# Designing a minibinder for a Providencia rettgeri tail fiber assembly protein

The target is a tail fiber assembly protein from Providencia rettgeri.

Target sequence: MITVWVQKSNLDCYQIIPEPQQEEKKHFYEVMFDGEFEDLLNIKFELSAKGICSYRYDNAFHQTQALKEKQSLMKVASEAIAPLQDAIDLGIATDKELMQLNVWKQYRVDLNRVDTSTAPDIDWPEKPE

Starting binder sequence: SREDIIEELKELFKEDDEYAQEIIQIVKDAIEGNMSIEELLELEDEAVEKAEVIVAEYPEDTKAAKLALRAIRELLKEQ

Structure prediction before any mutation:
């Protein structure tokens, strides 16, 4: 549990250390953060309708994490497809390789269509085996 | 928005945040460069590593580090 002092004038301005002097505390919200110090990089402070200051994870953080996952999965799919496609191009593909190629190509098509702007609520296609 | 990001960066450049300057330079490079999504993600990884050190060891620079990191993430959203 970390005590964060958030400026009432600008919720993007906050401090943990130093604790504000007693006379200056009227200019801050006192927010209890239930996370690690590093997680402070990924949150935004906000006011409720009742004027209570709380925090949430920033949309930009969620979308960045989703974009990293999409890029990683696209790379996996492309690496699985390449040797299967080579076997077809050489005319030596087995029936199993043809089936696997179609499954991986369908996965890559579905993955490419994933909208990361909906993060963290993303419906990822199932990765083939 | 990009305009909001640029305005906040101007405020950062007015302050002498010694330990956040590397992250601020990463943001400048990202804004000025014609970078792919992959290149921007690599810069974001680098910025995260530097920002985590700042949060742990140089708390007076945490605000600048966080704002700079948010700027990179906003650029990524525009891709």
């Amino acid at each position: 549990m970390i005590t964060v002092w958030v400026q009432k004038s600008n919720l993007d301005c906050y401090q943990i250390i130093p604790e504000p002097q007693q006379e200056e505390k009227k200019h801050f919200y006192e927010v209890m953060f239930d996370g690690e110090f590093e997680d402070l990089l990924n949150i935004k402070f906000e006011l409720s309708a009742k004027g209570i200051c709380s925090y949430r994870y920033d949309n930009a953080f969620h979308q960045t994490q989703a974009l990293k996952e999409k890029q990683s999965l696209m790379k996996v799919a492309s690496e699985a497809i390449a040797p299967l496609q080579d076997a077809i191009d050489l005319g030596i593909a087995t029936d199993k390789e043809l089936m696997q190629l179609n499954v991986w190509k369908q996965y890559r098509v579905d993955l490419n269509r994933v909208d990361t702007s909906t993060a963290p609520d993303i419906d990822w296609p199932e990765k083939p085996e | 928005s990009r305009e909001d990001i640029i305005e906040e960066l101007k405020e950062l450049f007015k302050e002498d945040d010694e330990y956040a300057q590397e992250i601020i330079q990463i943001v400048k490079d990202a804004i000025e460069g014609n970078m792919s999504i992959e290149e921007l993600l690599e810069l974001e990884d680098e910025a995260v590593e530097k920002a985590e050190v700042i949060v742990a060891e140089y708390p007076e620079d945490t605000k600048a580090a966080k704002l700079a990191l948010r700027a990179i993430r906003e650029l990524l959203k525009e891709q």

All structures and binding effects here are computed, not measured, and may be mistaken.

## Binder helix 4 and positions beyond it

Does R73→W help or harm binding relative to the starting design, our first reference? It is predicted to harm it greatly. In binder helix 4, R73 hydrogen-bonds to target N42 and the backbone of target L41, and lies against A60 and F61. The tryptophan variant has no reliable pose, perhaps because a rigid ring cannot reproduce arginine's reach and hydrogen bonding.

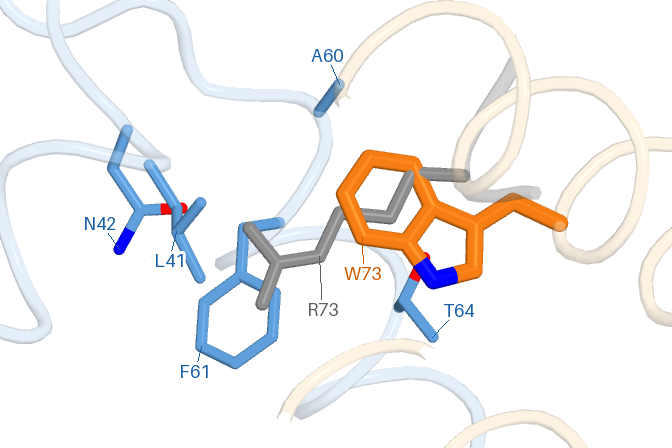
R73→W near target L41, N42, A60 and F61, with the old side chain gray, the new one orange and target residues blue. Each close-up shows one of several predicted models, with close polar atoms joined by dashes; the discussion ignores those that don't recur across predictions.

Is the variant with E52→F and K77→N a poorer binder than the reference? Yes, a far poorer one in the prediction. Binder E52, in helix 3, rests against target E38, and K77, in helix 4, against target A60 and Q63. The model cannot place the variant with confidence, and either mutation could be responsible.

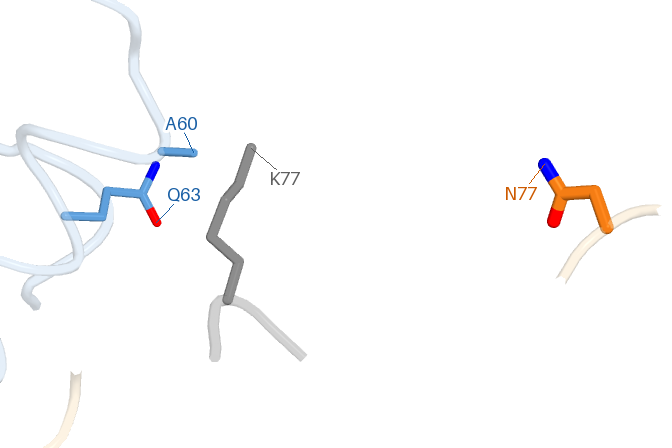
K77→N beside target A60 and Q63, with the variant laid onto the reference pose.

What does E8→R do to binding? It leaves predicted binding about unchanged. Neither residue at this helix 1 position makes a lasting target contact, which probably explains why the charge reversal is tolerated. Binder L41 loses its contact with target Q71, and the starting design remains the reference.

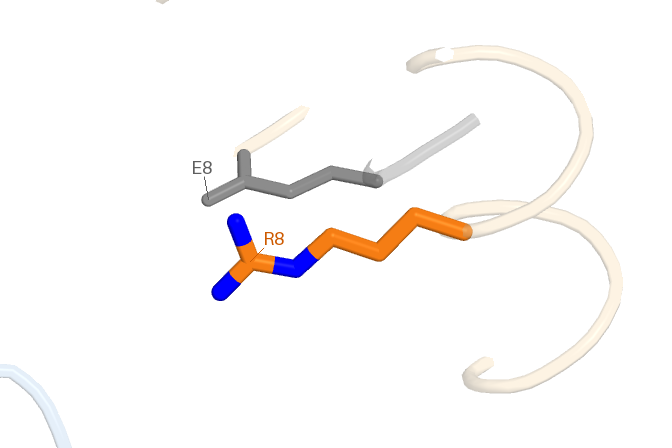
E8→R, with the old binder laid onto the new pose and no target residue close enough to draw.

Does K63→N reduce binding to the target? No, it is predicted to increase it. In helix 4, the lysine lies against target C13, whereas the shorter, neutral asparagine lies against Y14, which may be a better fit to this target loop. Binder P59 also gains contact with target F37, although binder L41 leaves target Q71 and K66 loses its hydrogen bond to the target's I43 backbone. This variant becomes the reference.

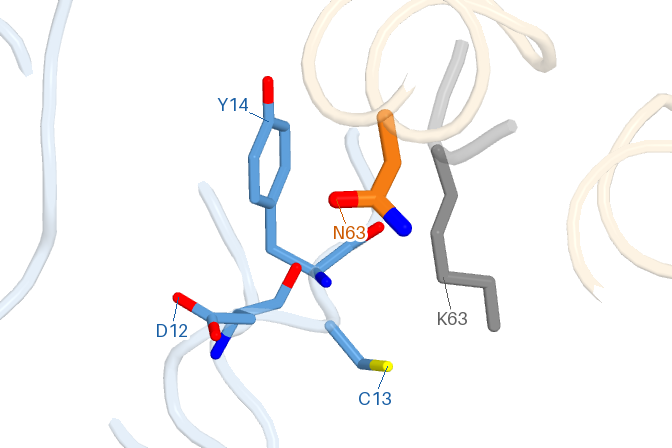
K63→N beside target D12, C13 and Y14.

## Around target K68 and D12

Should E44→D with K77→L be considered a downgrade? Yes, a large predicted downgrade, with no dependable pose. Binder E44, in helix 3, touches target T64 and forms a salt bridge with K68. Aspartate keeps the charge but may be too short, while leucine puts a branched, nonpolar group where K77 meets target A60 and Q63. The two effects cannot be separated.

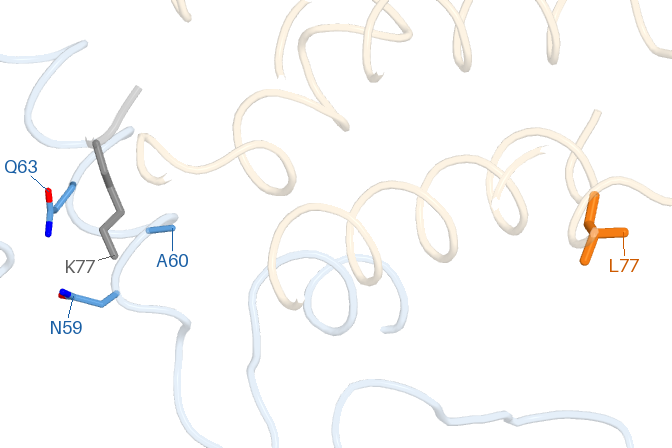
K77→L near target N59, A60 and Q63, with the variant laid onto the reference pose.

Do D45→S and K66→R together strengthen or weaken the complex? They strengthen the modelled complex. In helix 3, S45 trades aspartate's salt bridge with target K68 for a hydrogen bond. In helix 4, R66 keeps lysine's packing on target Y14 and L41 and adds hydrogen bonds to the backbone of D12 and I43, a job suited to arginine's several donors. Binder R70 also no longer sits close to the like-charged target K44. Neither mutation can take sole credit, and both enter the new reference.

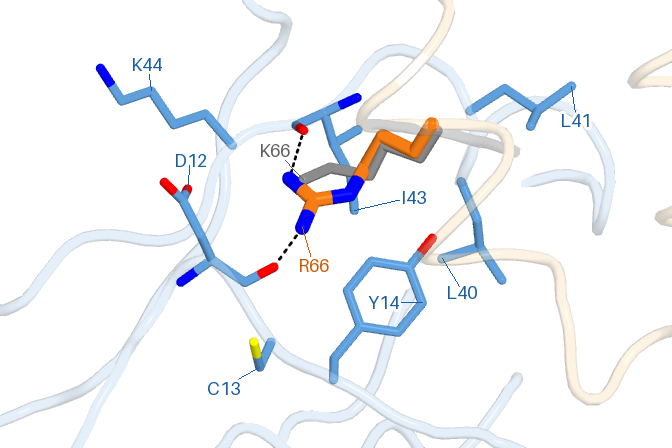
K66→R among target D12, Y14, L41 and I43.

Does the pair S45→G and P59→N help or harm? It harms predicted binding. Glycine removes the hydrogen bond to target K68, and asparagine in the binder's loop gives up proline's contact with target I17. Binder T62 also loses target I16. The missing contacts could explain the decline, as could greater backbone flexibility from either mutation.

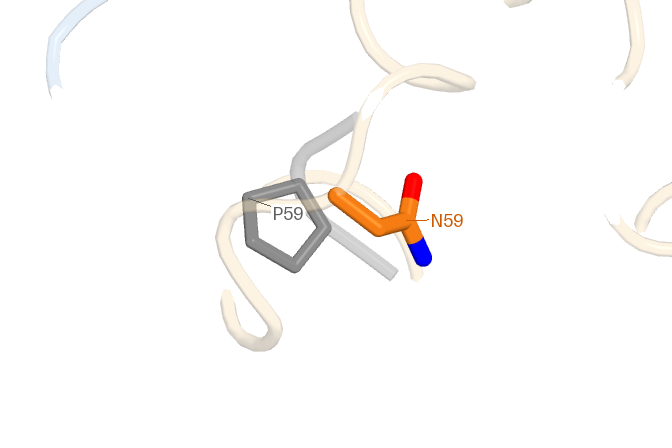
P59→N, with the old binder laid onto the new pose and no target residue close enough to draw.

Is the variant with S45→E and R70→Y a poorer binder? Yes, it is expected to be poorer. E45 touches target K68 but forms neither serine's hydrogen bond nor a salt bridge. In helix 4, R70 pairs with both target D12 and D58, whereas neutral tyrosine only rests against D58. Binder R66 also loses its bond to the target's I43 backbone. Losing two salt bridges is a plausible cost, though it is not tested alone.

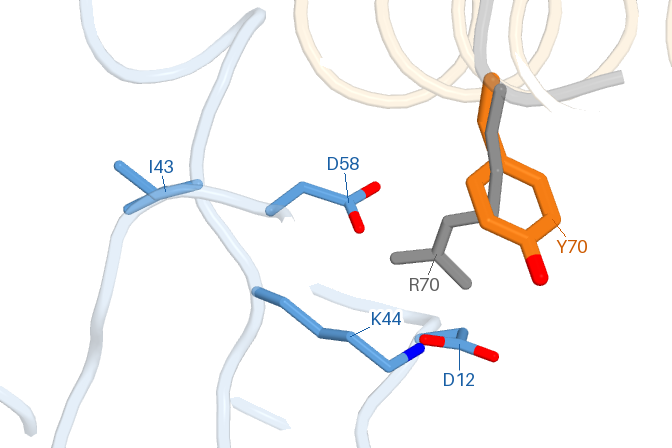
R70→Y near target D12, K44 and D58.

What do R66→Q and K77→E do to binding? Together they leave it about the same in the model. Q66 loses arginine's bond to the target's D12 backbone, but still packs on Y14 and L41 and hydrogen-bonds to Y14 and the backbone of L40 and I43. E77 keeps target A60 and loses Q63. Nearby, binder N63 gains a bond to the target's Y14 backbone, T62 loses Y14, and R70 approaches the positive target K44. Gains and losses may cancel, and the reference stays.

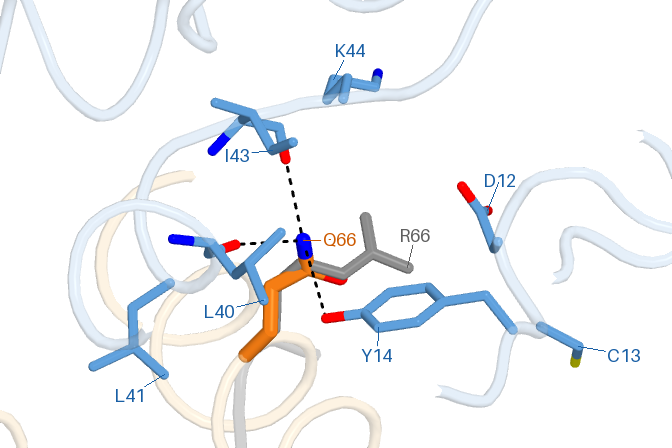
R66→Q among target Y14, L40, L41 and I43.

## The binder's loop and helix 3

Does E60→Y reduce binding? Yes, the prediction is a large reduction. In the binder's loop, glutamate only grazes target I17, and tyrosine packs against it. However, binder P59 loses I17, T62 loses target Y14 and I16, and R70 moves near the like-charged target K44. Although N63 and R66 gain hydrogen bonds to target Y14, the ring seems to win its contact at the expense of its neighbors' packing.

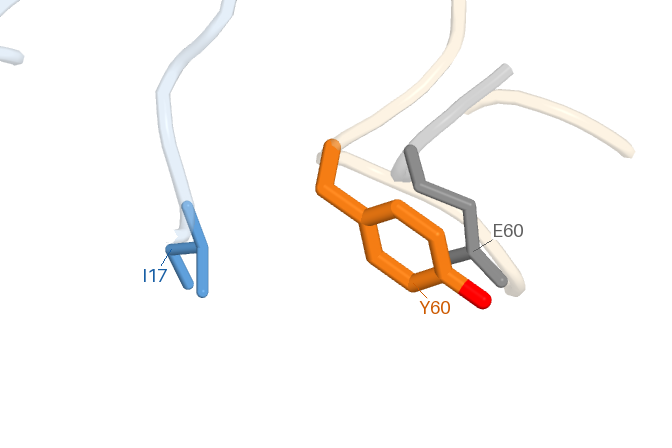
E60→Y beside target I17.

Is L41→A in the binder a downgrade? Yes, a severe one by prediction. This helix 3 leucine packs against target L67 and K68. With alanine, no trustworthy pose emerges, suggesting that a methyl group is too small to supply the nonpolar contact needed here.

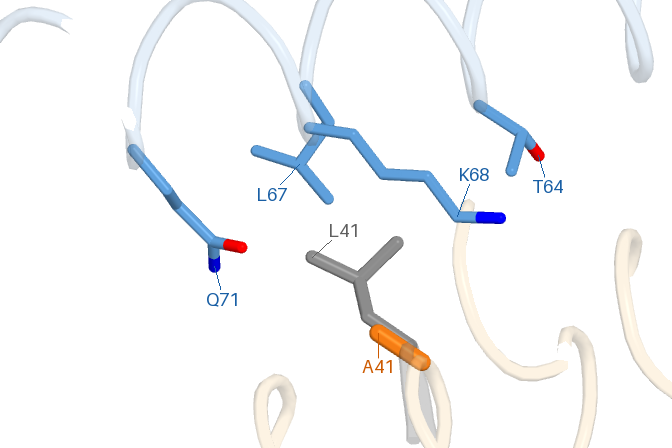
Binder L41→A near target T64, L67, K68 and Q71.

Does E52→R strengthen or weaken the complex? It does neither to any clear degree in the model. In the reference, E52 only brushes target L41, while arginine reaches target E38 and forms a salt bridge. The new contact brings no evident gain, perhaps because water competes for the charges, and the mutation is not kept.

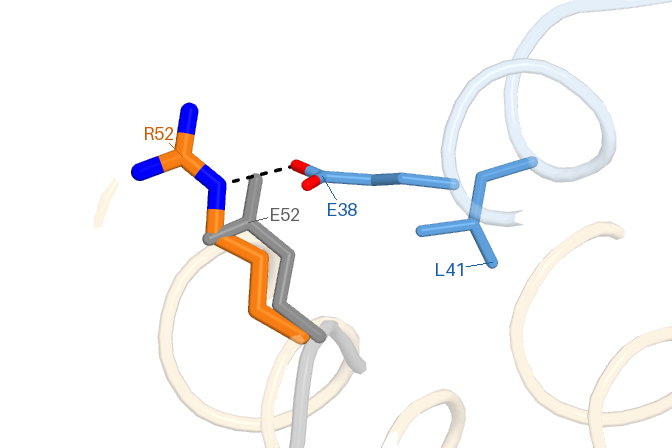
E52→R near target E38 and L41.

Does E44→R help or harm binding? It is predicted to harm it badly, leaving the pose uncertain. Binder E44 packs on target T64 and pairs with K68. Arginine would put a larger, positive group beside that lysine, probably turning attraction into repulsion.

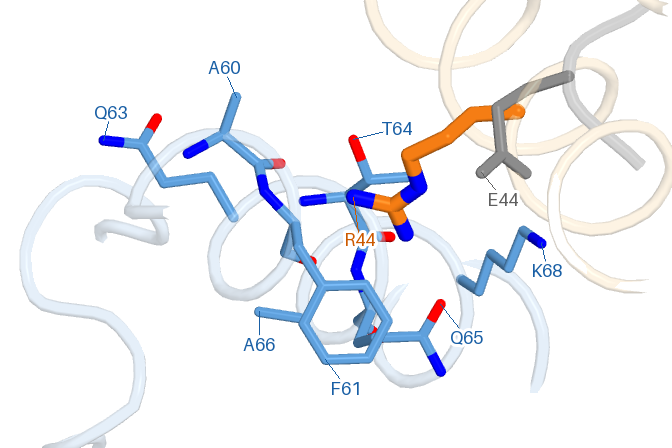
E44→R near target T64 and K68, with the variant laid onto the reference pose.

Is the variant with E44→K and R73→H a poorer binder? Yes, it is expected to be far poorer, and it has no credible pose. Lysine again reverses the charge facing target K68. Histidine is shorter than R73, which bonds to target N42 and lies along A60, F61 and T64. Other single mutations at both positions are already costly, so either or both may matter.

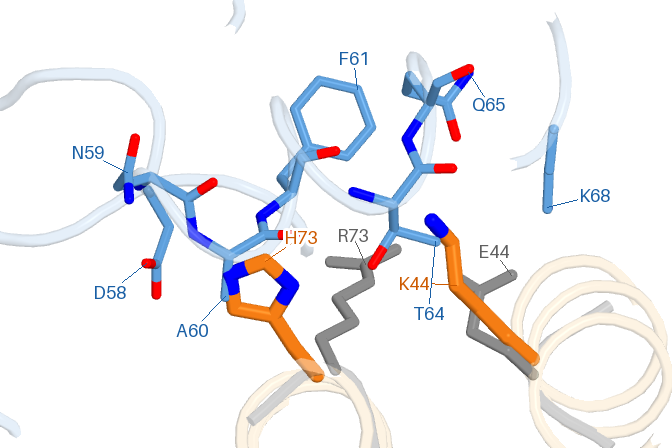
R73→H and E44→K near target A60, F61, T64 and K68, with the variant laid onto the reference pose.

## The surface around target Y14

What does T62→S do to binding? It impairs predicted binding. In helix 4, threonine nestles against target Y14, I16 and L40, while serine holds no persistent contact. Both have a hydroxyl, so threonine's extra methyl group probably supplies the fit to this nonpolar patch.

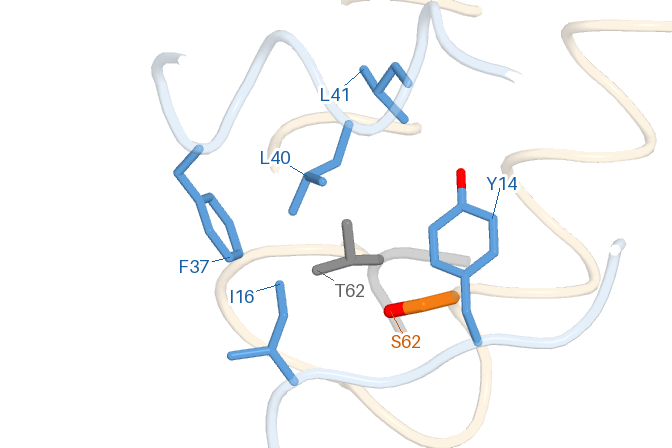
T62→S near target Y14, I16 and L40.

Do R66→Y and E74→H reduce binding? Yes, sharply, according to the model, which cannot settle on a pose. Histidine would remove the negative charge that binder E74, in helix 4, holds near target D58. Tyrosine, however, is unlikely to reproduce R66's bonds to the backbone of both target D12 and I43. That loss may dominate, but the pair cannot establish it.

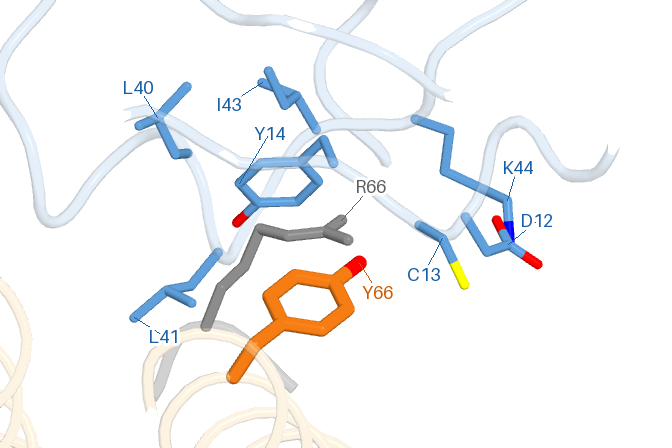
R66→Y among target D12, Y14, L41 and I43.

Should R66→H with K77→R count as a downgrade? Yes, a major predicted downgrade. H66 retains only the contact with target L41, losing Y14 and both backbone hydrogen bonds. R77 scarcely reaches target A60 and Q63, against which lysine packs. Histidine may lack the reach of arginine or glutamine, though both mutations shed contacts.

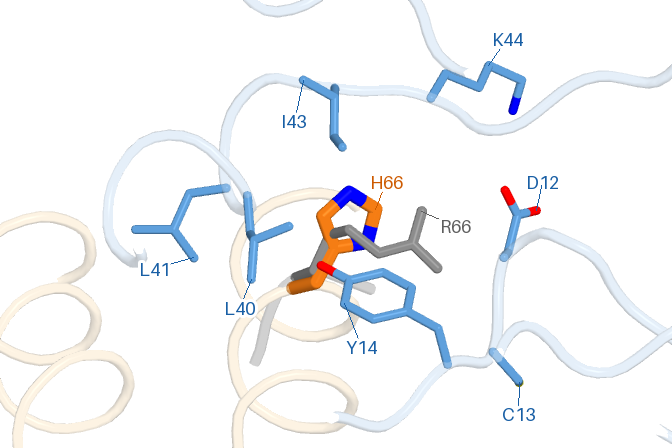
R66→H among target D12, Y14, L41 and I43.

Do E60→F and T62→F strengthen or weaken the complex? They greatly weaken the modelled complex. F60 touches target P18 instead of I17, and F62 keeps target Y14 and L40 but exchanges I16 for L41. Binder N63 loses its bond to the target's D12 backbone and its packing on Y14, while R66 loses its bond to I43, although both gain hydrogen bonds to Y14. The rings may crowd this surface, but T62→F is not tested alone.

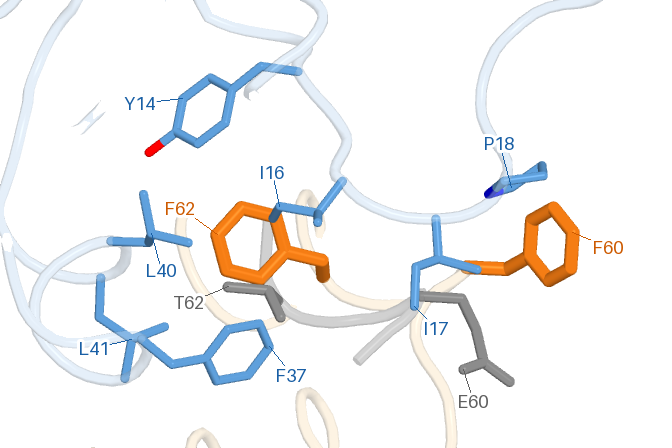
T62→F and E60→F near target Y14, I16, I17, P18, L40 and L41.

## What the target asks of a binder

The best design carries D45→S, K63→N and K66→R. It is predicted to bind far better than the starting design, with a confidently modelled interface.

Final binder sequence: SREDIIEELKELFKEDDEYAQEIIQIVKDAIEGNMSIEELLELESEAVEKAEVIVAEYPEDTNAARLALRAIRELLKEQ

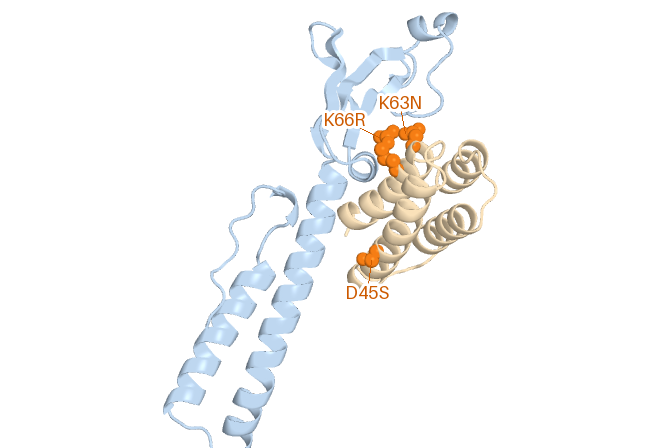
The final complex, with the target pale blue, the binder pale orange and side chains that differ from the start as orange spheres.

On binder helix 3, the predictions favor a sizeable nonpolar side chain at 41 against target L67 and K68, and glutamate at 44 to pair with K68. On helix 4, they favor threonine at 62 in the patch formed by target Y14, I16 and L40, asparagine at 63 beside D12 and Y14, and arginine at 73 reaching N42.

Evidence from paired mutations is less direct. It supports serine at binder position 45, proline at 59, arginine at 70 between target D12 and D58, and a long, flexible hydrogen-bond donor at 66, either arginine or glutamine.

The predictions argue against positive charge at binder position 44, smaller side chains at 41 or 62, and rings at 60, 73 and probably 66. Charge reversal at 8 or 52 makes little difference. Above all, they favor preserving the existing packing and hydrogen bonds over adding a contact that displaces them.